Researcher: The target is a putative nickel-responsive regulator from the Asgard group.
Target sequence: MNENFQRFSVSLPKRLLEEFDQVIKKLGMSRSDAIRKAMRDYIIRNTKLLTPMEGIVVGSITLILDHEQKHGILDELNELQHQHLEIINASLHIHLNETDCMLVLPVRGNAQKIKDLSITLQAMPEIKELKLTLVSAGEKLE
Starting nanobody, numbered sequentially along the chain: DVQLVESGGGLVQPGGSLRLSCAASESVFRLGPMAWYRQGPGEQRELVAVITSRGHTAYADSVKGRFTISRDNAKNMVYLLMSNLRPEDTAVYYCNRVSGEPWGQGTQVTVSS

A model of the two together, with the target as the first chain:
Amino acid sequence: MNENFQRFSVSLPKRLLEEFDQVIKKLGMSRSDAIRKAMRDYIIRNTKLLTPMEGIVVGSITLILDHEQKHGILDELNELQHQHLEIINASLHIHLNETDCMLVLPVRGNAQKIKDLSITLQAMPEIKELKLTLVSAGEKLE
Amino acid sequence: DVQLVESGGGLVQPGGSLRLSCAASESVFRLGPMAWYRQGPGEQRELVAVITSRGHTAYADSVKGRFTISRDNAKNMVYLLMSNLRPEDTAVYYCNRVSGEPWGQGTQVTVSS
């Protein structure tokens, strides 16, 4: 027996289970693997709204920013990235129009540090939109 | 070469006020956002407030409207004005760069009647 595993059961509509099984069959997943992933995705999605996450995560911070005030925001973003090299491995900068840019920051590292980084970015008035997308990276399930 | 000295903590009654100060080395302070964090007994250190190099601020929900972060770039100082303090605000308070290391010794704030 696996000492770190628990079993439970649920009741659910037959149609929902049939649709779920069809999808996971096409993806080559077992029911158990698919449920674990769905639960983890649900936890991540709701935990960032309710409680701090822990551990190592992988994801991205996507920003839409107005760089018409050319010097303040770009200098501060550059410095912030330099201060967080352990969690920011790259940046993708895309011109959307004459005044707006999209910046994509792939991130990997401590979940709380990444959340703190996103809070700092949201304090900047040039940031029109910020989307933080995180998934767990540190746990392997056999 | 990284130095952070927090001060201004103490014992205060609920509803009271305190002003924390942080002296940071120029290498920590320059061009970067600064923050106050706190760590209660048996808890993880959590972000309380952040201030960018240009003075824009954000706060944890639990302290919004009660705490004010500010900075003096000429003196390499960061401040946290805490008002309407509650027992839940009892913690060791630390300043740093956002997600920075190493940490200073912190300053203890205790709110009790």
The structures and the changes in binding discussed here are all a computational model's predictions; none of them has been observed in an experiment.

Researcher: The first variant is R54P, in CDR2. The binder's R54 packs against the target's G72 and forms salt bridges with its E76 and E126. I would appreciate it if you could let me know whether the R54P substitution tends to improve or spoil binding to the target.

Modeller: It is predicted to spoil it, by a wide margin, so the starting design remains the best design so far. The model finds no reliable placement for P54, so there are no new contacts to read. A likely factor is charge: proline has none to offer the two target acids.

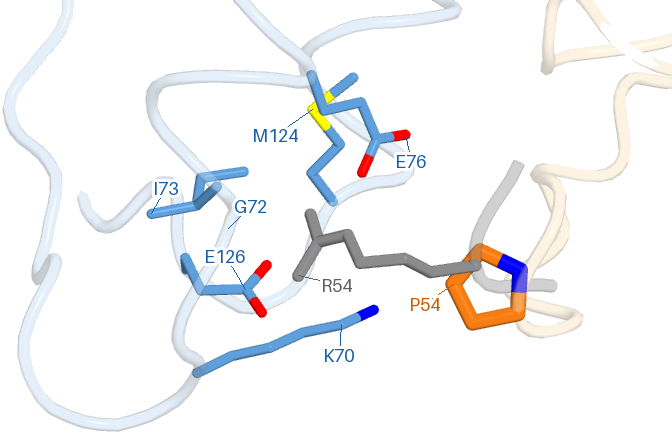
Close-up of R54P, with the old side chain gray, the new one orange and the target's K70, G72, I73, E76, M124 and E126 blue. These views use one predicted model apiece and draw its polar contacts as dashes; the text goes by what most predictions agree on, which may be fewer bonds.

Researcher: Next is P33A, in CDR1. P33 packs on the target's L80 and T120. Up, down, or flat: predicted binding after P33A?

Modeller: Up, plainly, and A33 is carried forward. The backbone of A33 now hydrogen-bonds to the target's Q83, and the binder's R54 also packs on E76. The smaller side chain gives up the listed packing on L80 and T120, but the new contacts probably more than make up for it.

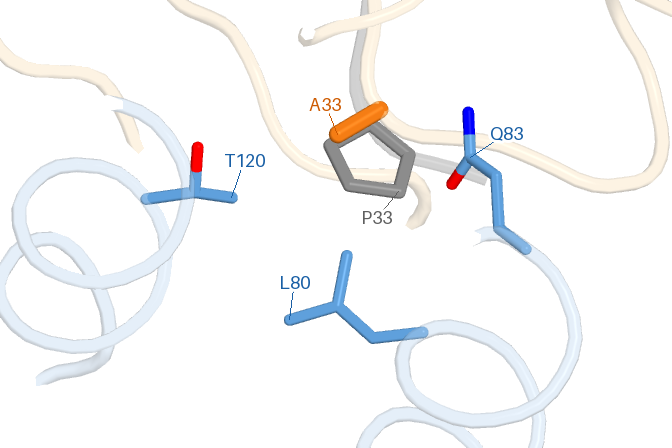
Close-up of P33A, with the target's L80, Q83 and T120 drawn.

Researcher: Now V50G, in CDR2, where V50 packs on the target's T120. Does V50G reduce the binder's predicted affinity for the target?

Modeller: Yes, the model expects a large drop, and V50 stays. It offers no trustworthy position for G50. Glycine has no side chain to pack on T120, which may be part of the loss.

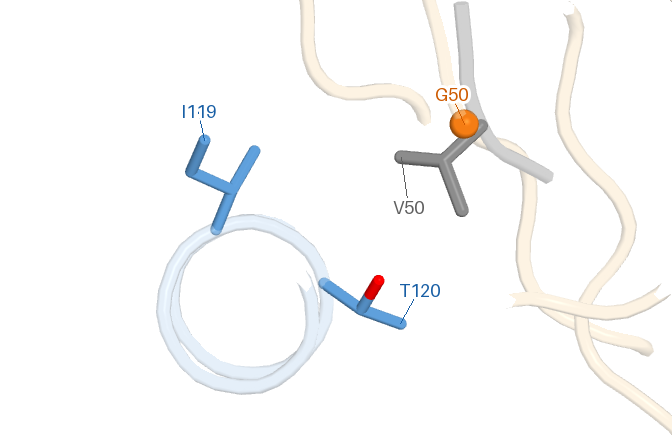
Close-up of V50G, with the target's I119 and T120 drawn.

Researcher: In CDR3, S99 hydrogen-bonds to the backbone of the target's K113 and packs on that residue. The change is S99L. Assuming the S99L variant were built, would it be expected to beat the best design so far?

Modeller: Probably not; the prediction is that it would fall short, so S99 is kept. L99 packs on the target's H84, K113 and L117, while the neighbouring V98 loses its packing on H84. Leucine's nonpolar side chain cannot make serine's hydrogen bond, and the extra packing apparently doesn't compensate.

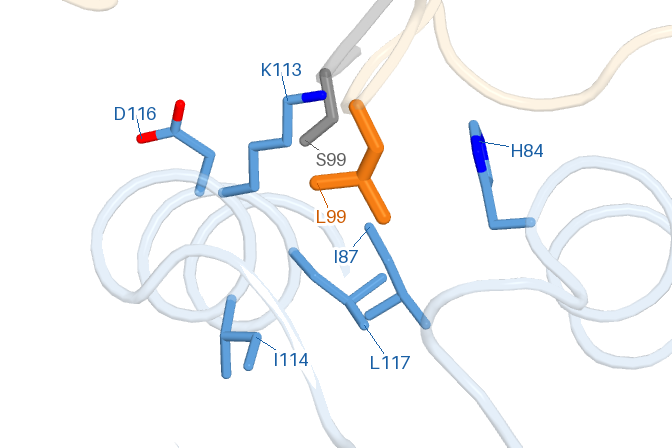
Close-up of S99L, with the target's H84, I87, K113, I114, D116 and L117 drawn.

Researcher: S53R is in CDR2. S53 hydrogen-bonds to the target's E76 through both its backbone and its side chain. If we make S53R, do we lose predicted affinity?

Modeller: No, affinity is predicted to stay about the same, and the best design so far is left unchanged. R53 keeps the backbone hydrogen bond to E76 and adds packing and a salt bridge with the target's E79. L31 gains a backbone hydrogen bond to Q83. Against that, T52 loses its hydrogen bond to E76, R54 its packing on E76, and V98 its packing on H84. The gains and losses seem to offset each other.

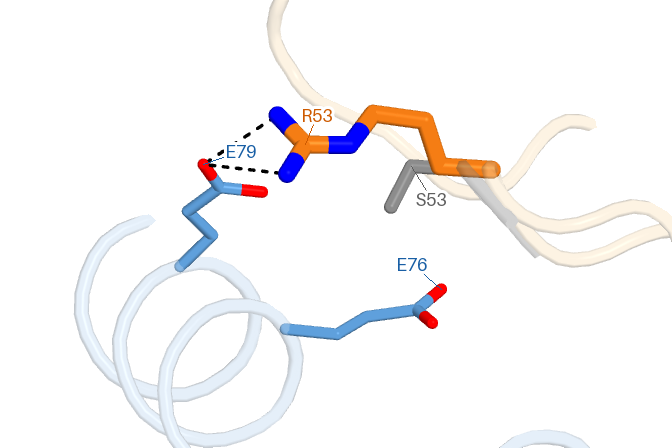
Close-up of S53R, with the target's E76 and E79 drawn.

Researcher: Back to S99, with its hydrogen bond to the backbone of K113 and its packing there. This time the change is S99E. Would S99E be a step backward for this binder?

Modeller: Yes, predicted binding worsens greatly, and S99 stays. No dependable pose emerges for E99, so the contacts don't explain the result. A negative charge might be expected to suit the target's K113, but that attraction evidently isn't enough in the model.

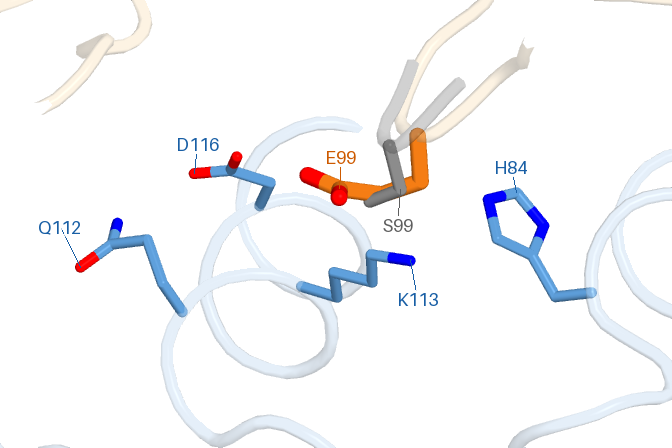
Close-up of S99E, with the target's H84, Q112, K113 and D116 drawn.

Researcher: Then R54G. In the best design so far, R54 packs on the target's G72, I73 and E76, makes a backbone hydrogen bond to E76, and forms salt bridges with E76 and E126. I would like to know whether R54G tends to improve or spoil predicted binding.

Modeller: It tends to spoil it, so R54 remains. G54 retains only the backbone hydrogen bond to E76. S53 loses both of its hydrogen bonds to E76, though H56 picks up packing on M124. The likely cost is the arginine's charged side chain, which glycine cannot replace.

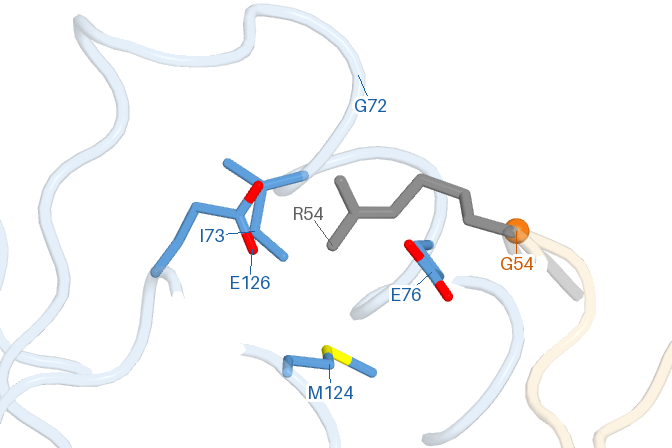
Close-up of R54G, with the target's G72, I73, E76, M124 and E126 drawn.

Researcher: The next variant combines A33R, H56V and A58E. A33 makes its backbone hydrogen bond to Q83, H56 packs on the target's A123 and P125, and A58 has only slight contact with I119 and A123. Up, down, or flat?

Modeller: Down, and steeply, according to the model; none of the three is kept. None of the new residues gets a credible placement. The contacts can't explain the drop, and nothing here separates one change from another.

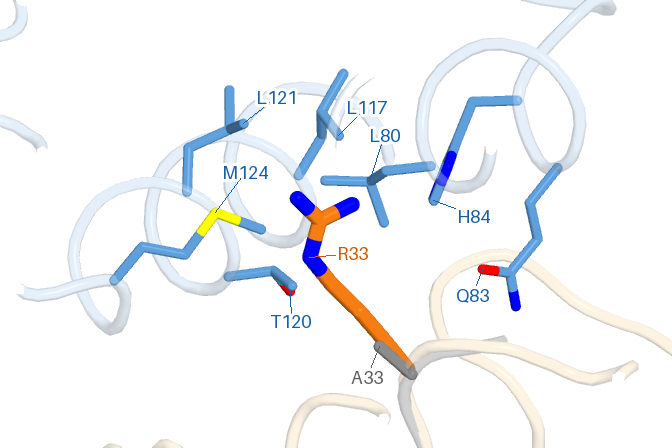
Close-up of A33R, laid onto the earlier design's pose, with the target's L80, Q83, H84, L117, T120, L121 and M124 drawn.

Researcher: A58P takes that CDR2 position alone, where A58 only grazes the target's I119 and A123. Does A58P reduce the binder's predicted affinity?

Modeller: Yes, it is predicted to reduce it severely, so A58 stays. P58 has no pose worth trusting. So little contact was there to lose that the contacts leave this result unexplained.

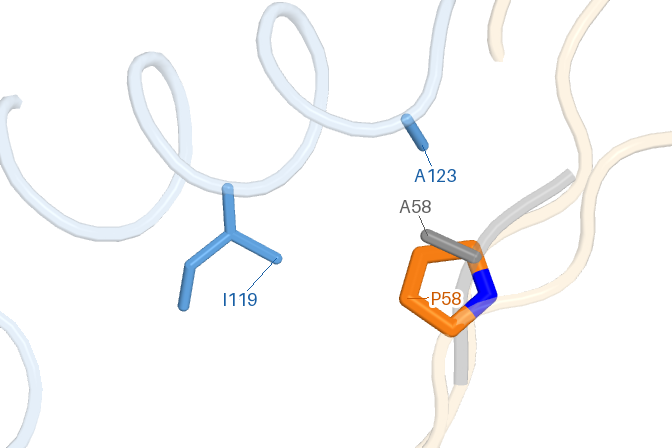
Close-up of A58P, with the target's I119 and A123 drawn.

Researcher: G32K is in CDR1. G32 has only marginal contact with the target's E79 and Q83. Assuming the G32K variant were built, would it be expected to beat the best design so far?

Modeller: Most likely, yes: the model ranks it better, and K32 is carried forward. K32 packs on Q83, and S99 gains a hydrogen bond to the target's H84. Lysine's longer side chain probably provides the contact that glycine lacks.

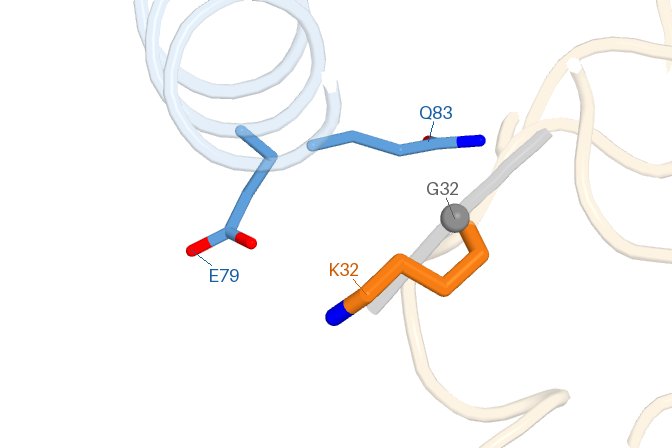
Close-up of G32K, with the target's E79 and Q83 drawn.

Researcher: Here is S99H. S99 now hydrogen-bonds to H84 as well as to the backbone of K113, and packs on K113. If we make S99H, do we lose predicted affinity?

Modeller: Yes, affinity is predicted to fall sharply, and S99 is retained. H99 keeps the hydrogen bond to K113's backbone and packs on H84, K113 and D116. Elsewhere, A33 and V98 lose their backbone hydrogen bonds to Q83, and H56 loses its packing on A123. The bulkier ring may be disturbing its neighbours' contacts.

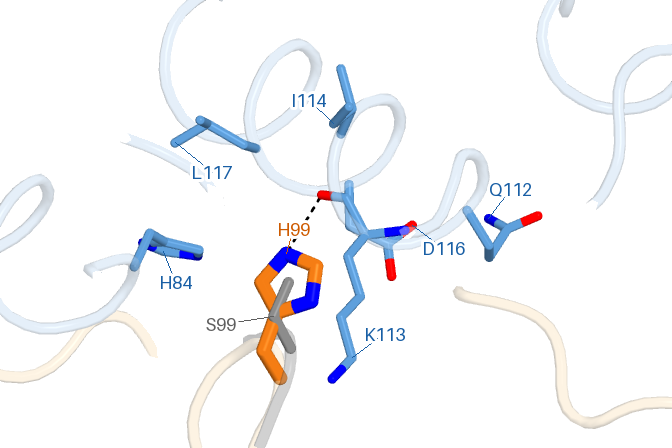
Close-up of S99H, with the target's H84, Q112, K113, I114, D116 and L117 drawn.

Researcher: Three CDR2 changes come together: T52L, R54K and A58D. T52 hydrogen-bonds to the target's E76 and packs on M124. R54 has its packing on G72, I73 and E76, its backbone hydrogen bond to E76, and its salt bridges with E76 and E126. A58 is barely in contact with I119 and A123. Would this be a step backward?

Modeller: Yes, a large one in the predictions, and all three changes are dropped. The model can't place the new residues with confidence. R54K preserves the positive charge, but the combination doesn't show whether that helps, or which change does the harm.

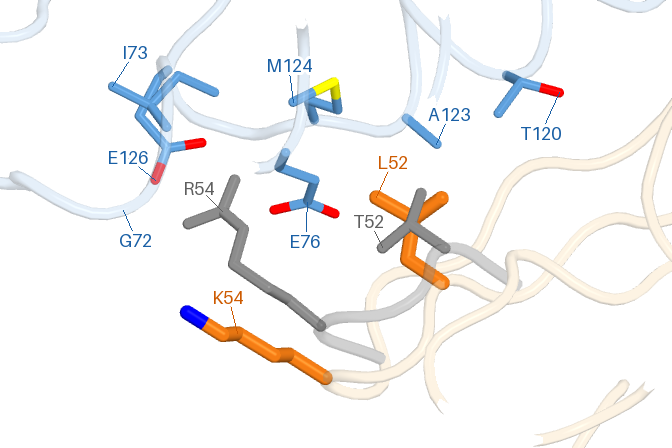
Close-up of R54K and T52L, with the target's G72, I73, E76, T120, A123, M124 and E126 drawn.

Researcher: V98N is in CDR3. V98 makes a backbone hydrogen bond to the target's Q83 and packs on H84 and D116. Does V98N tend to improve or spoil predicted binding?

Modeller: It tends to spoil it, so V98 stays. N98 hydrogen-bonds to and packs on the target's T120, but its earlier contacts go. L31 also loses its packing on E79, while S99 loses its hydrogen bond to H84 and trades packing on K113 for packing on Q83. The polar side chain's new bond probably doesn't repay those losses.

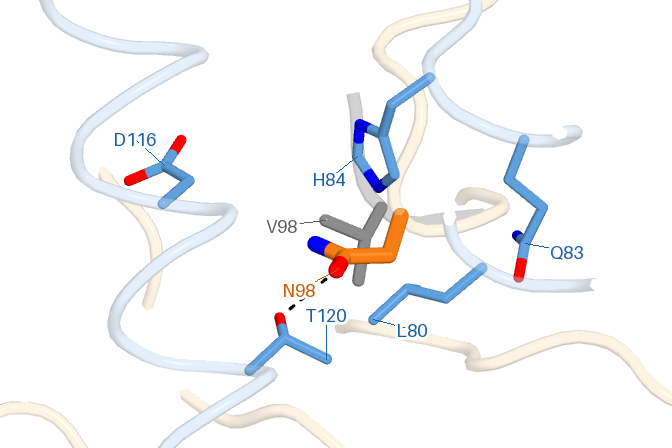
Close-up of V98N, with the target's L80, Q83, H84, D116 and T120 drawn.

Researcher: Another triple: K32R, R54F and E101T. K32 packs on Q83, R54 has the same packing, backbone hydrogen bond and salt bridges as before, and E101, in CDR3, forms a salt bridge with the target's K113. Up, down, or flat?

Modeller: Down, the model predicts, and the best design so far stands. R32 still packs on Q83, F54 packs on G72 and E76, and T101 has no lasting contact with the target. S53 swaps its hydrogen bonds to E76 for one to E79, and H56 gains one to E76. Losing charge at both 54 and 101 may contribute, but the changes can't be judged separately.

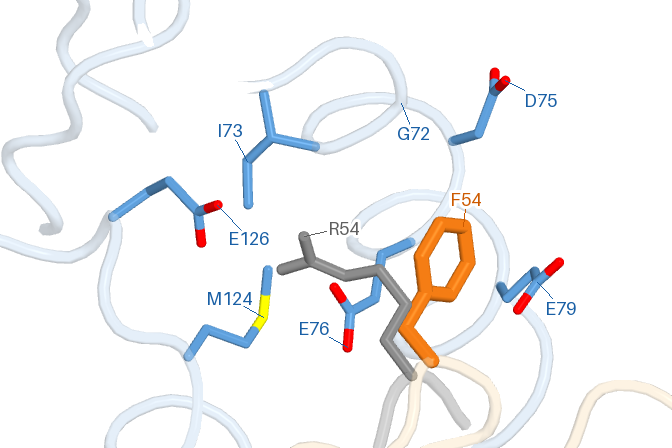
Close-up of R54F, with the target's G72, I73, D75, E76, E79, M124 and E126 drawn.

Researcher: Next, A33G, S53L and R54I together. A33 has its backbone hydrogen bond to Q83, S53 its backbone and side-chain hydrogen bonds to E76, and R54 its packing, backbone hydrogen bond and salt bridges. Does this set reduce the binder's predicted affinity?

Modeller: Yes, by a large amount in the model, and none of it is kept. No new residue has a pose firm enough to interpret. Leucine and isoleucine both remove polar or charged groups that face target acids, a plausible but unseparated cause.

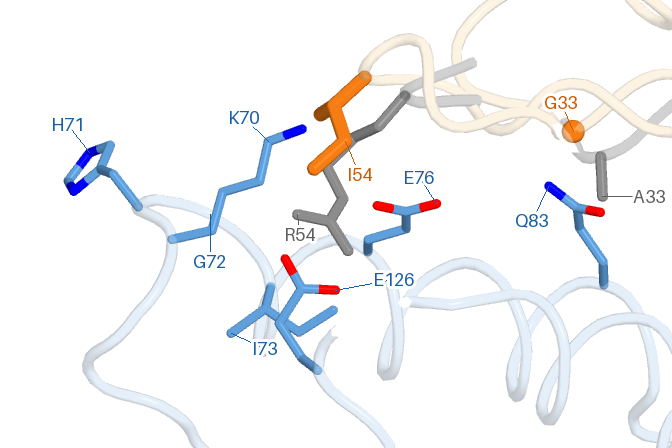
Close-up of R54I and A33G, with the target's K70, H71, G72, I73, E76, Q83 and E126 drawn.

Researcher: Then S53R, H56F and E101D. S53 hydrogen-bonds to E76 through backbone and side chain, H56 packs on A123 and P125, and E101 forms its salt bridge with K113. Would this variant be expected to beat the best design so far?

Modeller: Most likely, yes; it is predicted to bind better, and all three changes are carried forward. R53 keeps the backbone hydrogen bond to E76 and adds packing and a salt bridge with E79. F56 packs on A123, M124 and P125, and D101 retains the salt bridge with K113. The larger aromatic ring and the added charge pairing may both help, but the gain belongs to the set.

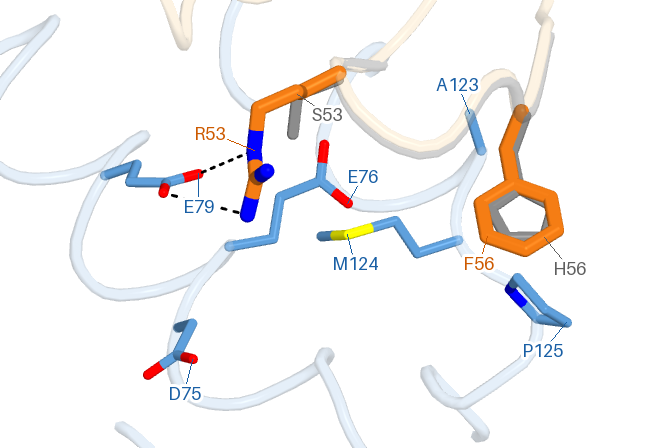
Close-up of H56F and S53R, with the target's D75, E76, E79, A123, M124 and P125 drawn.

Researcher: So which design finishes as the overall best?

Modeller: This last one. It carries G32K, P33A, S53R, H56F and E101D, and is predicted to bind far better than the start, with moderate confidence in its interface.
Final design: DVQLVESGGGLVQPGGSLRLSCAASESVFRLKAMAWYRQGPGEQRELVAVITRRGFTAYADSVKGRFTISRDNAKNMVYLLMSNLRPEDTAVYYCNRVSGDPWGQGTQVTVSS

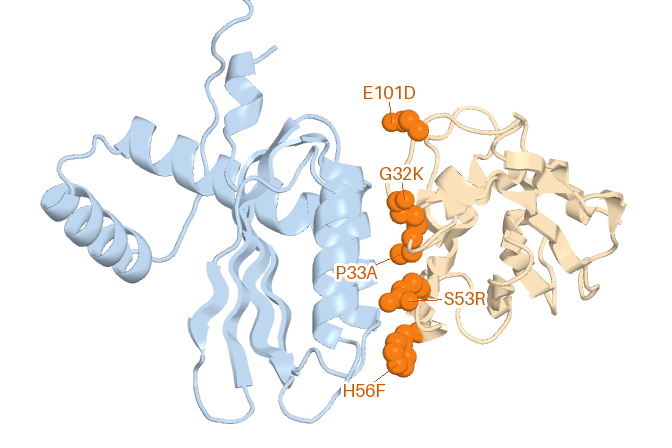
The whole final complex, with the target pale blue, the binder pale orange and the side chains that differ from the start shown as orange spheres.

Researcher: What does this target want from a binder?

Modeller: The predictions favor positive charge in CDR2, facing the target's acids. R54 pairs with E76 and E126, and every replacement tried there ranks worse, although only proline and glycine are tested alone. Arginine at 53 can pair with E79; alone it is neutral, and it also appears in the final winning set. T52 adds a hydrogen bond to E76, but its only replacement comes in a losing triple.

Around the target's K113, the model favors a small, polar S99: leucine, glutamate and histidine all do worse. An acid at 101 keeps a salt bridge with K113, though neither change there is isolated. V98 outperforms asparagine, and V50 far outperforms glycine.

In CDR1, alanine at 33 is preferred to proline, and lysine at 32 to glycine, each shown by a single change. A large aromatic at 56 looks promising against A123, M124 and P125, but is tested only in company. A58 is best left alone: proline there is predicted to be very damaging, for reasons the contacts don't reveal.

What to avoid, then, is removing R54's charge, enlarging S99, or trimming V50 to nothing.